Antibody Fv substitutions against a Vibrio fimbrial protein

The target is a fimbrial protein from Vibrio: INMKKILFLVGVSSCLLTGQALATSGNATLSSSGNLVASSCDFELQDTTGSPLSSVSLPDISESNVFKLTNNGLATDEFGSPFQLAFSNCENTESIRMTYSEDAQTGTAEGINLVLVDASVKQDPSSIPNLFISGASTGVKQFSINYERNVENNEDVVIGSAAKVFNFVVTYL

The starting binder, with its heavy (H:) and light (L:) chains each numbered sequentially: VH: EVKLVESGGDLVKPGGSLKLSCAASGFTFSNYYMSWVRQTPDKRLEWVATIGKSSSTTYYPDSVKGRFTISRDNAKNTLYLQIDSLKSEDTAIYFCARNVGRSYFLYWGQGTSVTVSS VL: DIVMTQSPATLSVTPGDRVSLSCRASQTIGTQLHWYQQKSHESPRLLIKFATRLVSGIPSRFSGSGSGSDFTLSINSVEPEDVGVYYCQNRHGATYTFGGGTKLEIK

All structures and outcomes described here come from computation, not from measurement.

1. Q: Does L:Q32H improve predicted binding, or is it a liability? A: It improves predicted binding. In CDR-L1, L:Gln32 hydrogen-bonds to target Glu110. The histidine instead rests against Glu110 and hydrogen-bonds to the backbone of target Thr108, so a ring that can both pack and bond may suit this spot. Elsewhere, H:Asn31 stops packing against target Asn72, and H:Lys53 is no longer near the like charge of target Lys122. This candidate becomes the parent.

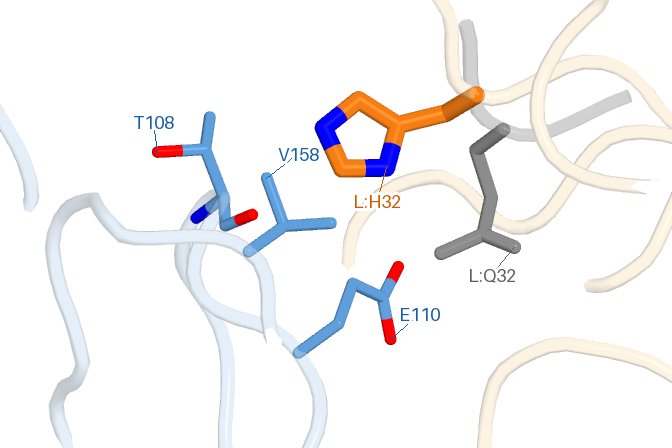
L:Q32H is shown with the old side chain in gray, the new one in orange, and target Thr108, Glu110 and Val158 in blue. Here and below, any dashes link polar atoms that lie close in one sampled model; the text counts only contacts that most of the models share.

2. Q: Suppose L:F50L is introduced. What happens to binding? A: It is predicted to weaken greatly. L:Phe50 in CDR-L2 lies against target Asp156 and Val158, and with leucine the binder cannot be placed reliably. The broad, flat ring probably offers a surface that a smaller, branched side chain cannot match. The parent is kept.

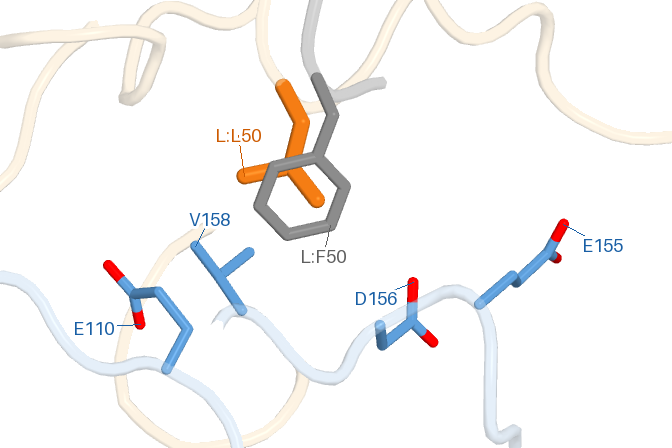
L:F50L is shown with target Glu110, Glu155, Asp156 and Val158.

3. Q: Does L:R53W strengthen binding to the target? A: No, predicted binding gets much weaker. L:Arg53 in CDR-L2 hydrogen-bonds to the backbone of target Glu155, whereas the tryptophan candidate yields no trustworthy complex. A rigid, bulky ring may be a poor replacement for a flexible, positive side chain beside this acidic stretch. Arginine stays.

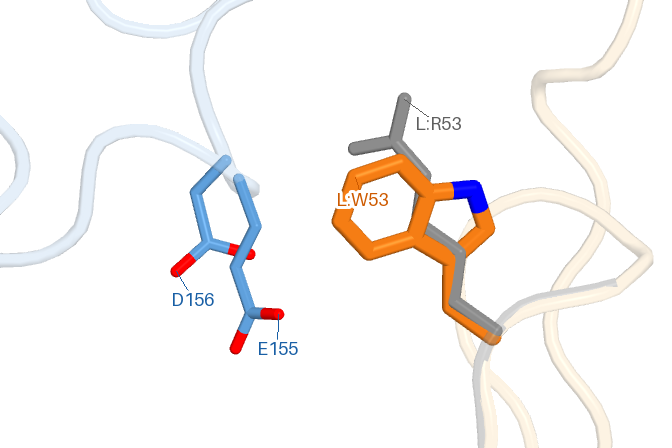
L:R53W is overlaid on the parent's pose beside target Glu155 and Asp156.

4. Q: What does H:Y59L do to affinity for the target? A: It leaves predicted affinity about where it is. Tyrosine and leucine at this CDR-H2 position both sit against target Ala104, and H:Asn31 regains its packing with target Asn72. Covering alanine's small methyl group apparently needs no aromatic ring. The substitution is not carried forward.

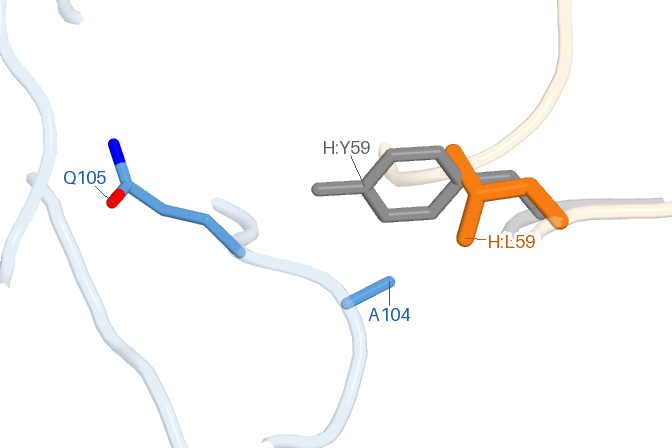
H:Y59L is shown with target Ala104 and Gln105.

5. Q: True or false: H:S56T strengthens binding. A: False; modelled binding is essentially unchanged. H:Ser56 in CDR-H2 touches target Pro125, and threonine, with its extra methyl group, also reaches target Ser126. There seems to be room for the added bulk but little reward for it, and the parent stands.

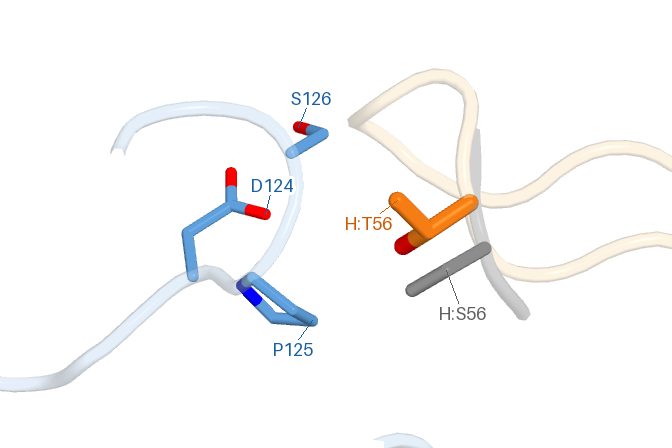
H:S56T is shown with target Asp124, Pro125 and Ser126.

6. Q: Does H:G101Y improve binding, or is it a liability? A: It is predicted to be a severe liability. H:Gly101 in CDR-H3 only grazes target Asn150 and Val151, yet with tyrosine no dependable binding mode emerges. The loop may lie too close to the target to fit a ring, or may need a backbone shape that glycine allows. The parent is retained.

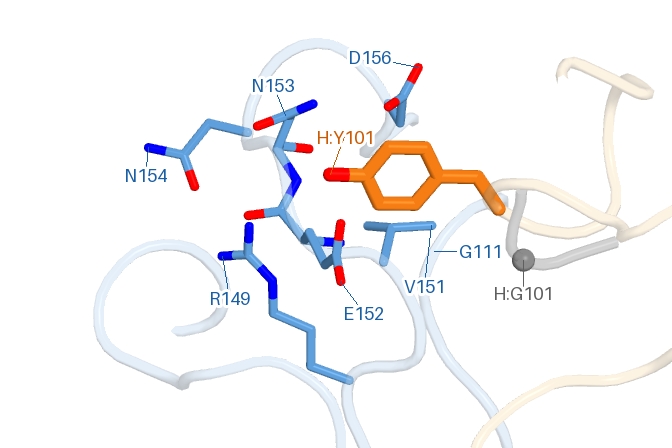
H:G101Y is overlaid on the parent's pose among target residues including Gly111, Val151, Glu152 and Asp156.

7. Q: Suppose the binder carries H:Y32F. What happens to its binding? A: Little change is predicted. H:Tyr32 in CDR-H1 both packs against and hydrogen-bonds to target Glu152. Phenylalanine keeps only the packing, while H:Lys53 gains packing with target Asn72. The hydroxyl therefore looks dispensable, though the parent keeps its tyrosine.

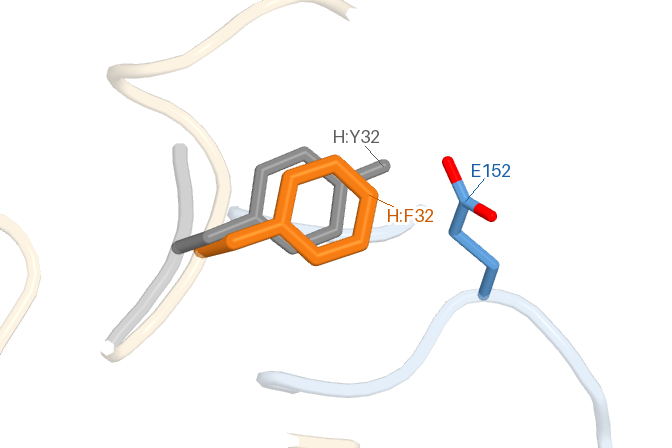
H:Y32F is shown with target Glu152.

8. Q: Does H:R102Y strengthen binding to the target? A: Yes, it strengthens predicted binding. H:Arg102 in CDR-H3 hydrogen-bonds to the backbone of target Gln105. Tyrosine lies against target Gln105 and Asn113 and hydrogen-bonds to the latter, so these neutral amides may prefer a polar ring to a charge. Hydrogen bonds also appear from H:Tyr33 to target Asn113 and from L:Arg91 to the Gln105 backbone, and H:Asn31 packs against target Asn72, all of which may contribute. This candidate, which also carries L:Q32H, becomes the parent.

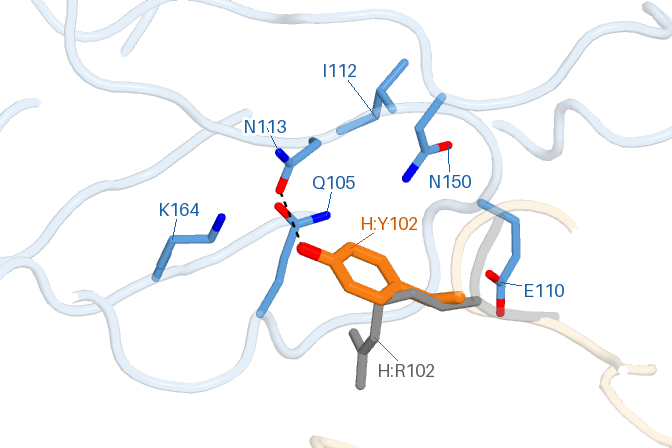
H:R102Y is shown with target Gln105, Glu110, Ile112, Asn113, Asn150 and Lys164.

9. Q: What does H:G101T do to affinity? A: It sharply reduces predicted affinity. The glycine in CDR-H3 brushes target Asn150 and Val151, while threonine leaves the binder's placement uncertain. Since a modest side chain fares as badly as tyrosine, the cause is plausibly very tight space or a need for glycine's backbone freedom. The parent is unchanged.

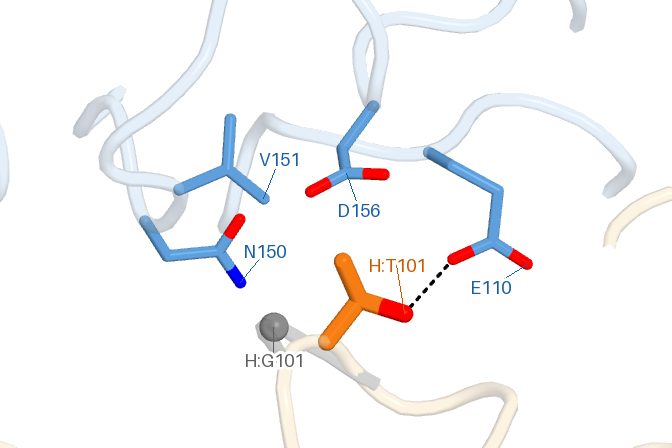
H:G101T is shown with target Glu110, Asn150, Val151 and Asp156.

10. Q: True or false: L:F50E strengthens binding. A: False; predicted binding gets far weaker. In this parent, the CDR-L2 phenylalanine covers target Glu110, Asp156 and Val158, and glutamate gives no reliable complex. Repulsion from the target's acids may play a part, but neutral leucine also does poorly, so loss of the ring is the likelier shared cause. Phenylalanine stays.

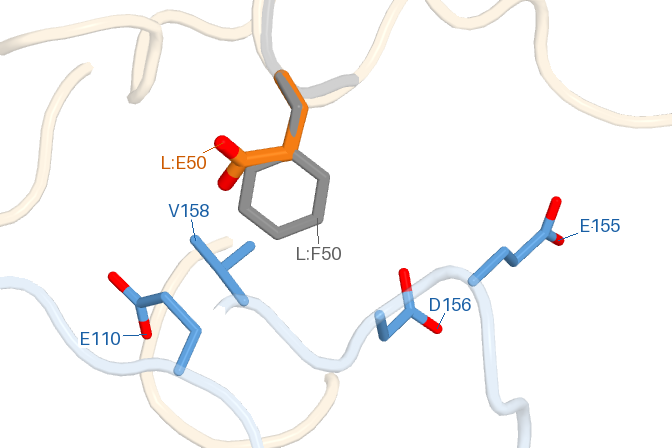
L:F50E is overlaid on the parent's pose beside target Glu110, Glu155, Asp156 and Val158.

11. Q: Does L:R53K improve binding, or is it a liability? A: Neither; it is predicted to be neutral. The CDR-L2 arginine makes only faint contact with target Glu155 in this parent, and lysine hydrogen-bonds to that residue's backbone. Unlike tryptophan, lysine remains flexible and positive, which may be why it is tolerated. It is not adopted.

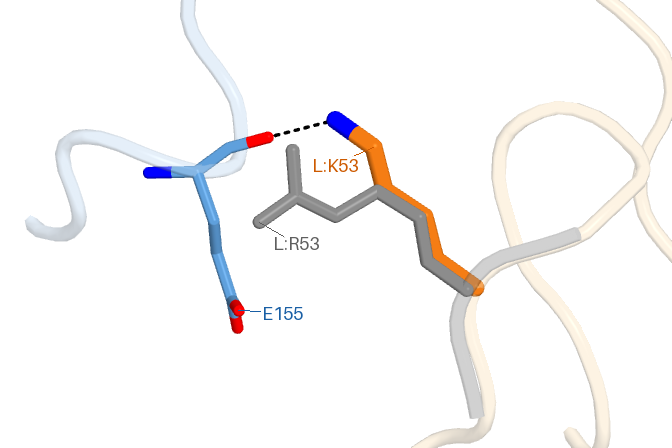
L:R53K is shown with target Glu155.

12. Q: Suppose L:G93D is introduced. What happens to binding? A: It is expected to improve. L:Gly93 in CDR-L3 skims target Ala104, Gln105 and Thr106, and aspartate lightly touches only Thr106. Meanwhile, L:Arg91 loses its salt bridge to target Glu110. These contacts do not explain the gain. The candidate becomes the parent, adding L:G93D to L:Q32H/H:R102Y.

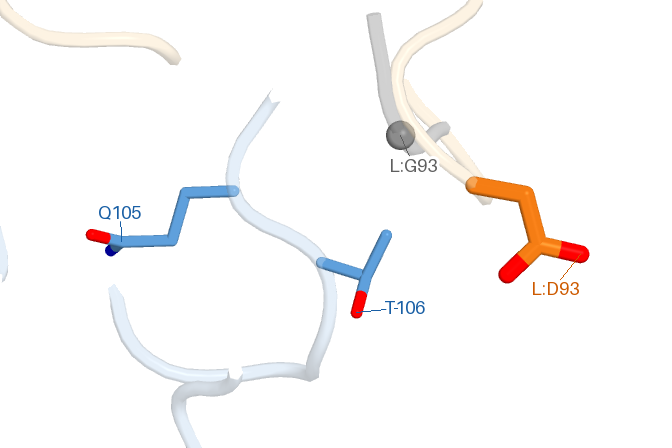
L:G93D is shown with target Gln105 and Thr106.

13. Q: Does L:R53K strengthen binding when made in this new parent? A: No, computed binding stays about the same. Here arginine and lysine each hydrogen-bond from CDR-L2 to the backbone of target Glu155, which suggests that either can serve as the donor. The parent keeps arginine.

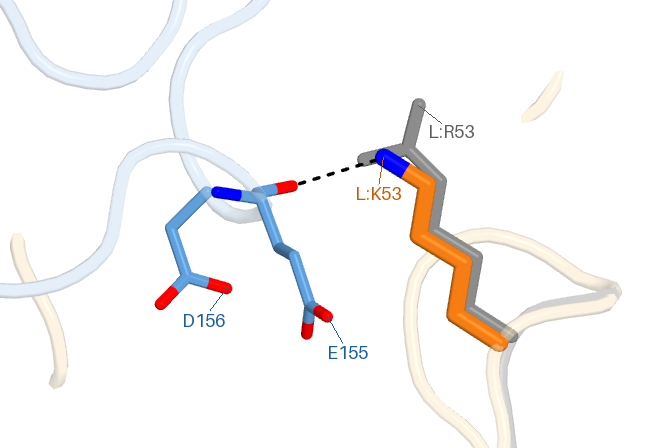
L:R53K is shown with target Glu155 and Asp156.

14. Q: What does L:R91I do to affinity for the target? A: It reduces predicted affinity. L:Arg91 in CDR-L3 hydrogen-bonds to the backbone of target Gln105. Isoleucine, shorter and nonpolar, cannot make that bond and hardly reaches target Glu110. L:Asp93 gains packing with target Thr106, but this apparently does not make up for the loss. The substitution is dropped.

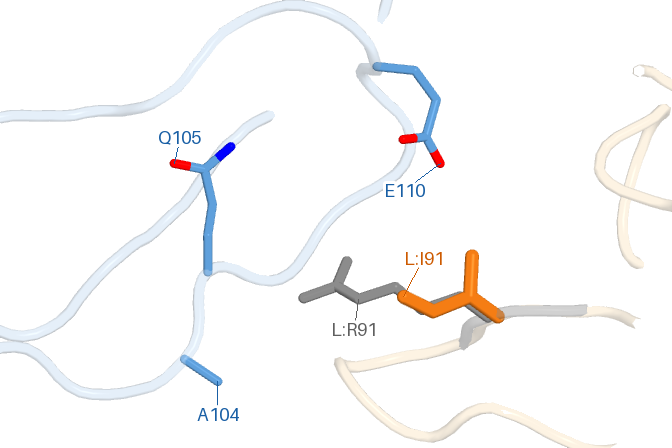
L:R91I is shown with target Ala104, Gln105 and Glu110.

15. Q: True or false: H:Y33F strengthens binding. A: False; predicted binding is essentially unchanged. H:Tyr33 in CDR-H1 packs against and hydrogen-bonds to target Asn150, whereas phenylalanine just brushes target Asn113. H:Ser54 also loses its hydrogen bond to target Asp124, and H:Ser56 loses its packing with target Ser126 and its bond to that residue's backbone. A new hydrogen bond from H:Tyr102 to target Lys164 may compensate, or the lost contacts may be worth little. The parent stands.

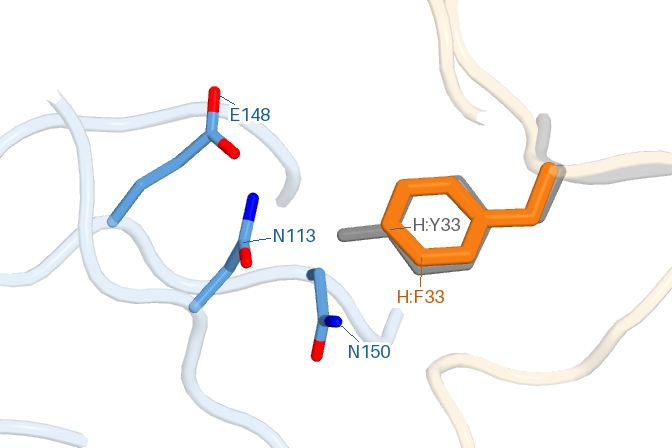
H:Y33F is shown with target Asn113, Glu148 and Asn150.

16. Q: Does H:G101D improve binding, or is it a liability? A: It is a major liability for predicted binding. Where the CDR-H3 glycine lightly meets target Asn150 and Val151, aspartate leaves no convincing bound arrangement. Its charge may be unwelcome near the target's acids, but tyrosine and threonine are also very damaging, which points to space or backbone shape. Glycine is kept.

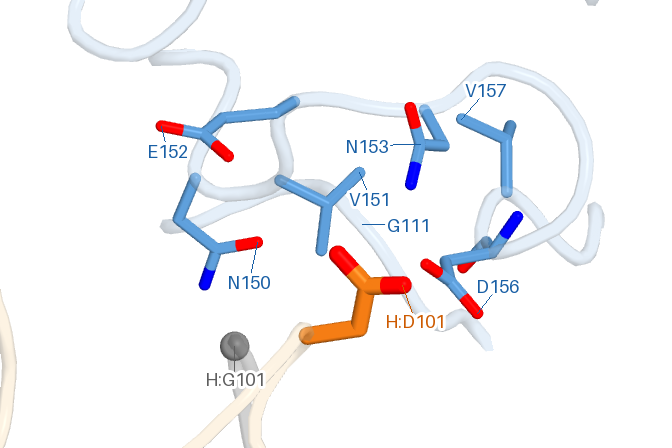
H:G101D is overlaid on the parent's pose among target residues including Asn150, Val151, Glu152 and Asp156.

The best design is candidate 12, L:Q32H/H:R102Y/L:G93D, which has a confidently modelled interface and is predicted to bind far better than the starting binder: VH: EVKLVESGGDLVKPGGSLKLSCAASGFTFSNYYMSWVRQTPDKRLEWVATIGKSSSTTYYPDSVKGRFTISRDNAKNTLYLQIDSLKSEDTAIYFCARNVGYSYFLYWGQGTSVTVSS VL: DIVMTQSPATLSVTPGDRVSLSCRASQTIGTHLHWYQQKSHESPRLLIKFATRLVSGIPSRFSGSGSGSDFTLSINSVEPEDVGVYYCQNRHDATYTFGGGTKLEIK

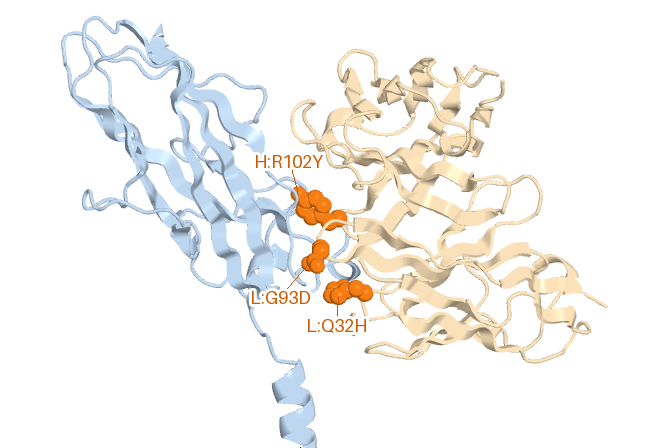
The whole final complex is shown with the target in pale blue, the binder in pale orange and the side chains of L:Q32H/H:R102Y/L:G93D as orange spheres.

The predictions favor a binder that meets the target's acidic patch of Glu110, Glu155 and Asp156 with rings, hydrogen-bond donors and positive charge. L:His32 and L:Phe50 lie over target Glu110 and Val158, and a flexible arginine or lysine at L:53 reaches the Glu155 backbone. L:Lys49 adds salt bridges to this patch, and H:Ser103 and H:Tyr104 add hydrogen bonds, although no candidate tests them. Around target Gln105 and Asn113, the favored residues are tyrosine at H:102, which both packs and bonds, and arginine at L:91, which reaches the backbone. Aspartate is favored over glycine at L:93 for reasons that remain unclear.

The substitutions tried at H:32, H:33, H:56 and H:59 make little predicted difference. The ones to avoid, by these predictions, are those that add a side chain at H:Gly101, remove the ring of L:Phe50, put a bulky aromatic at L:53 or trade L:Arg91 for a shorter, nonpolar residue.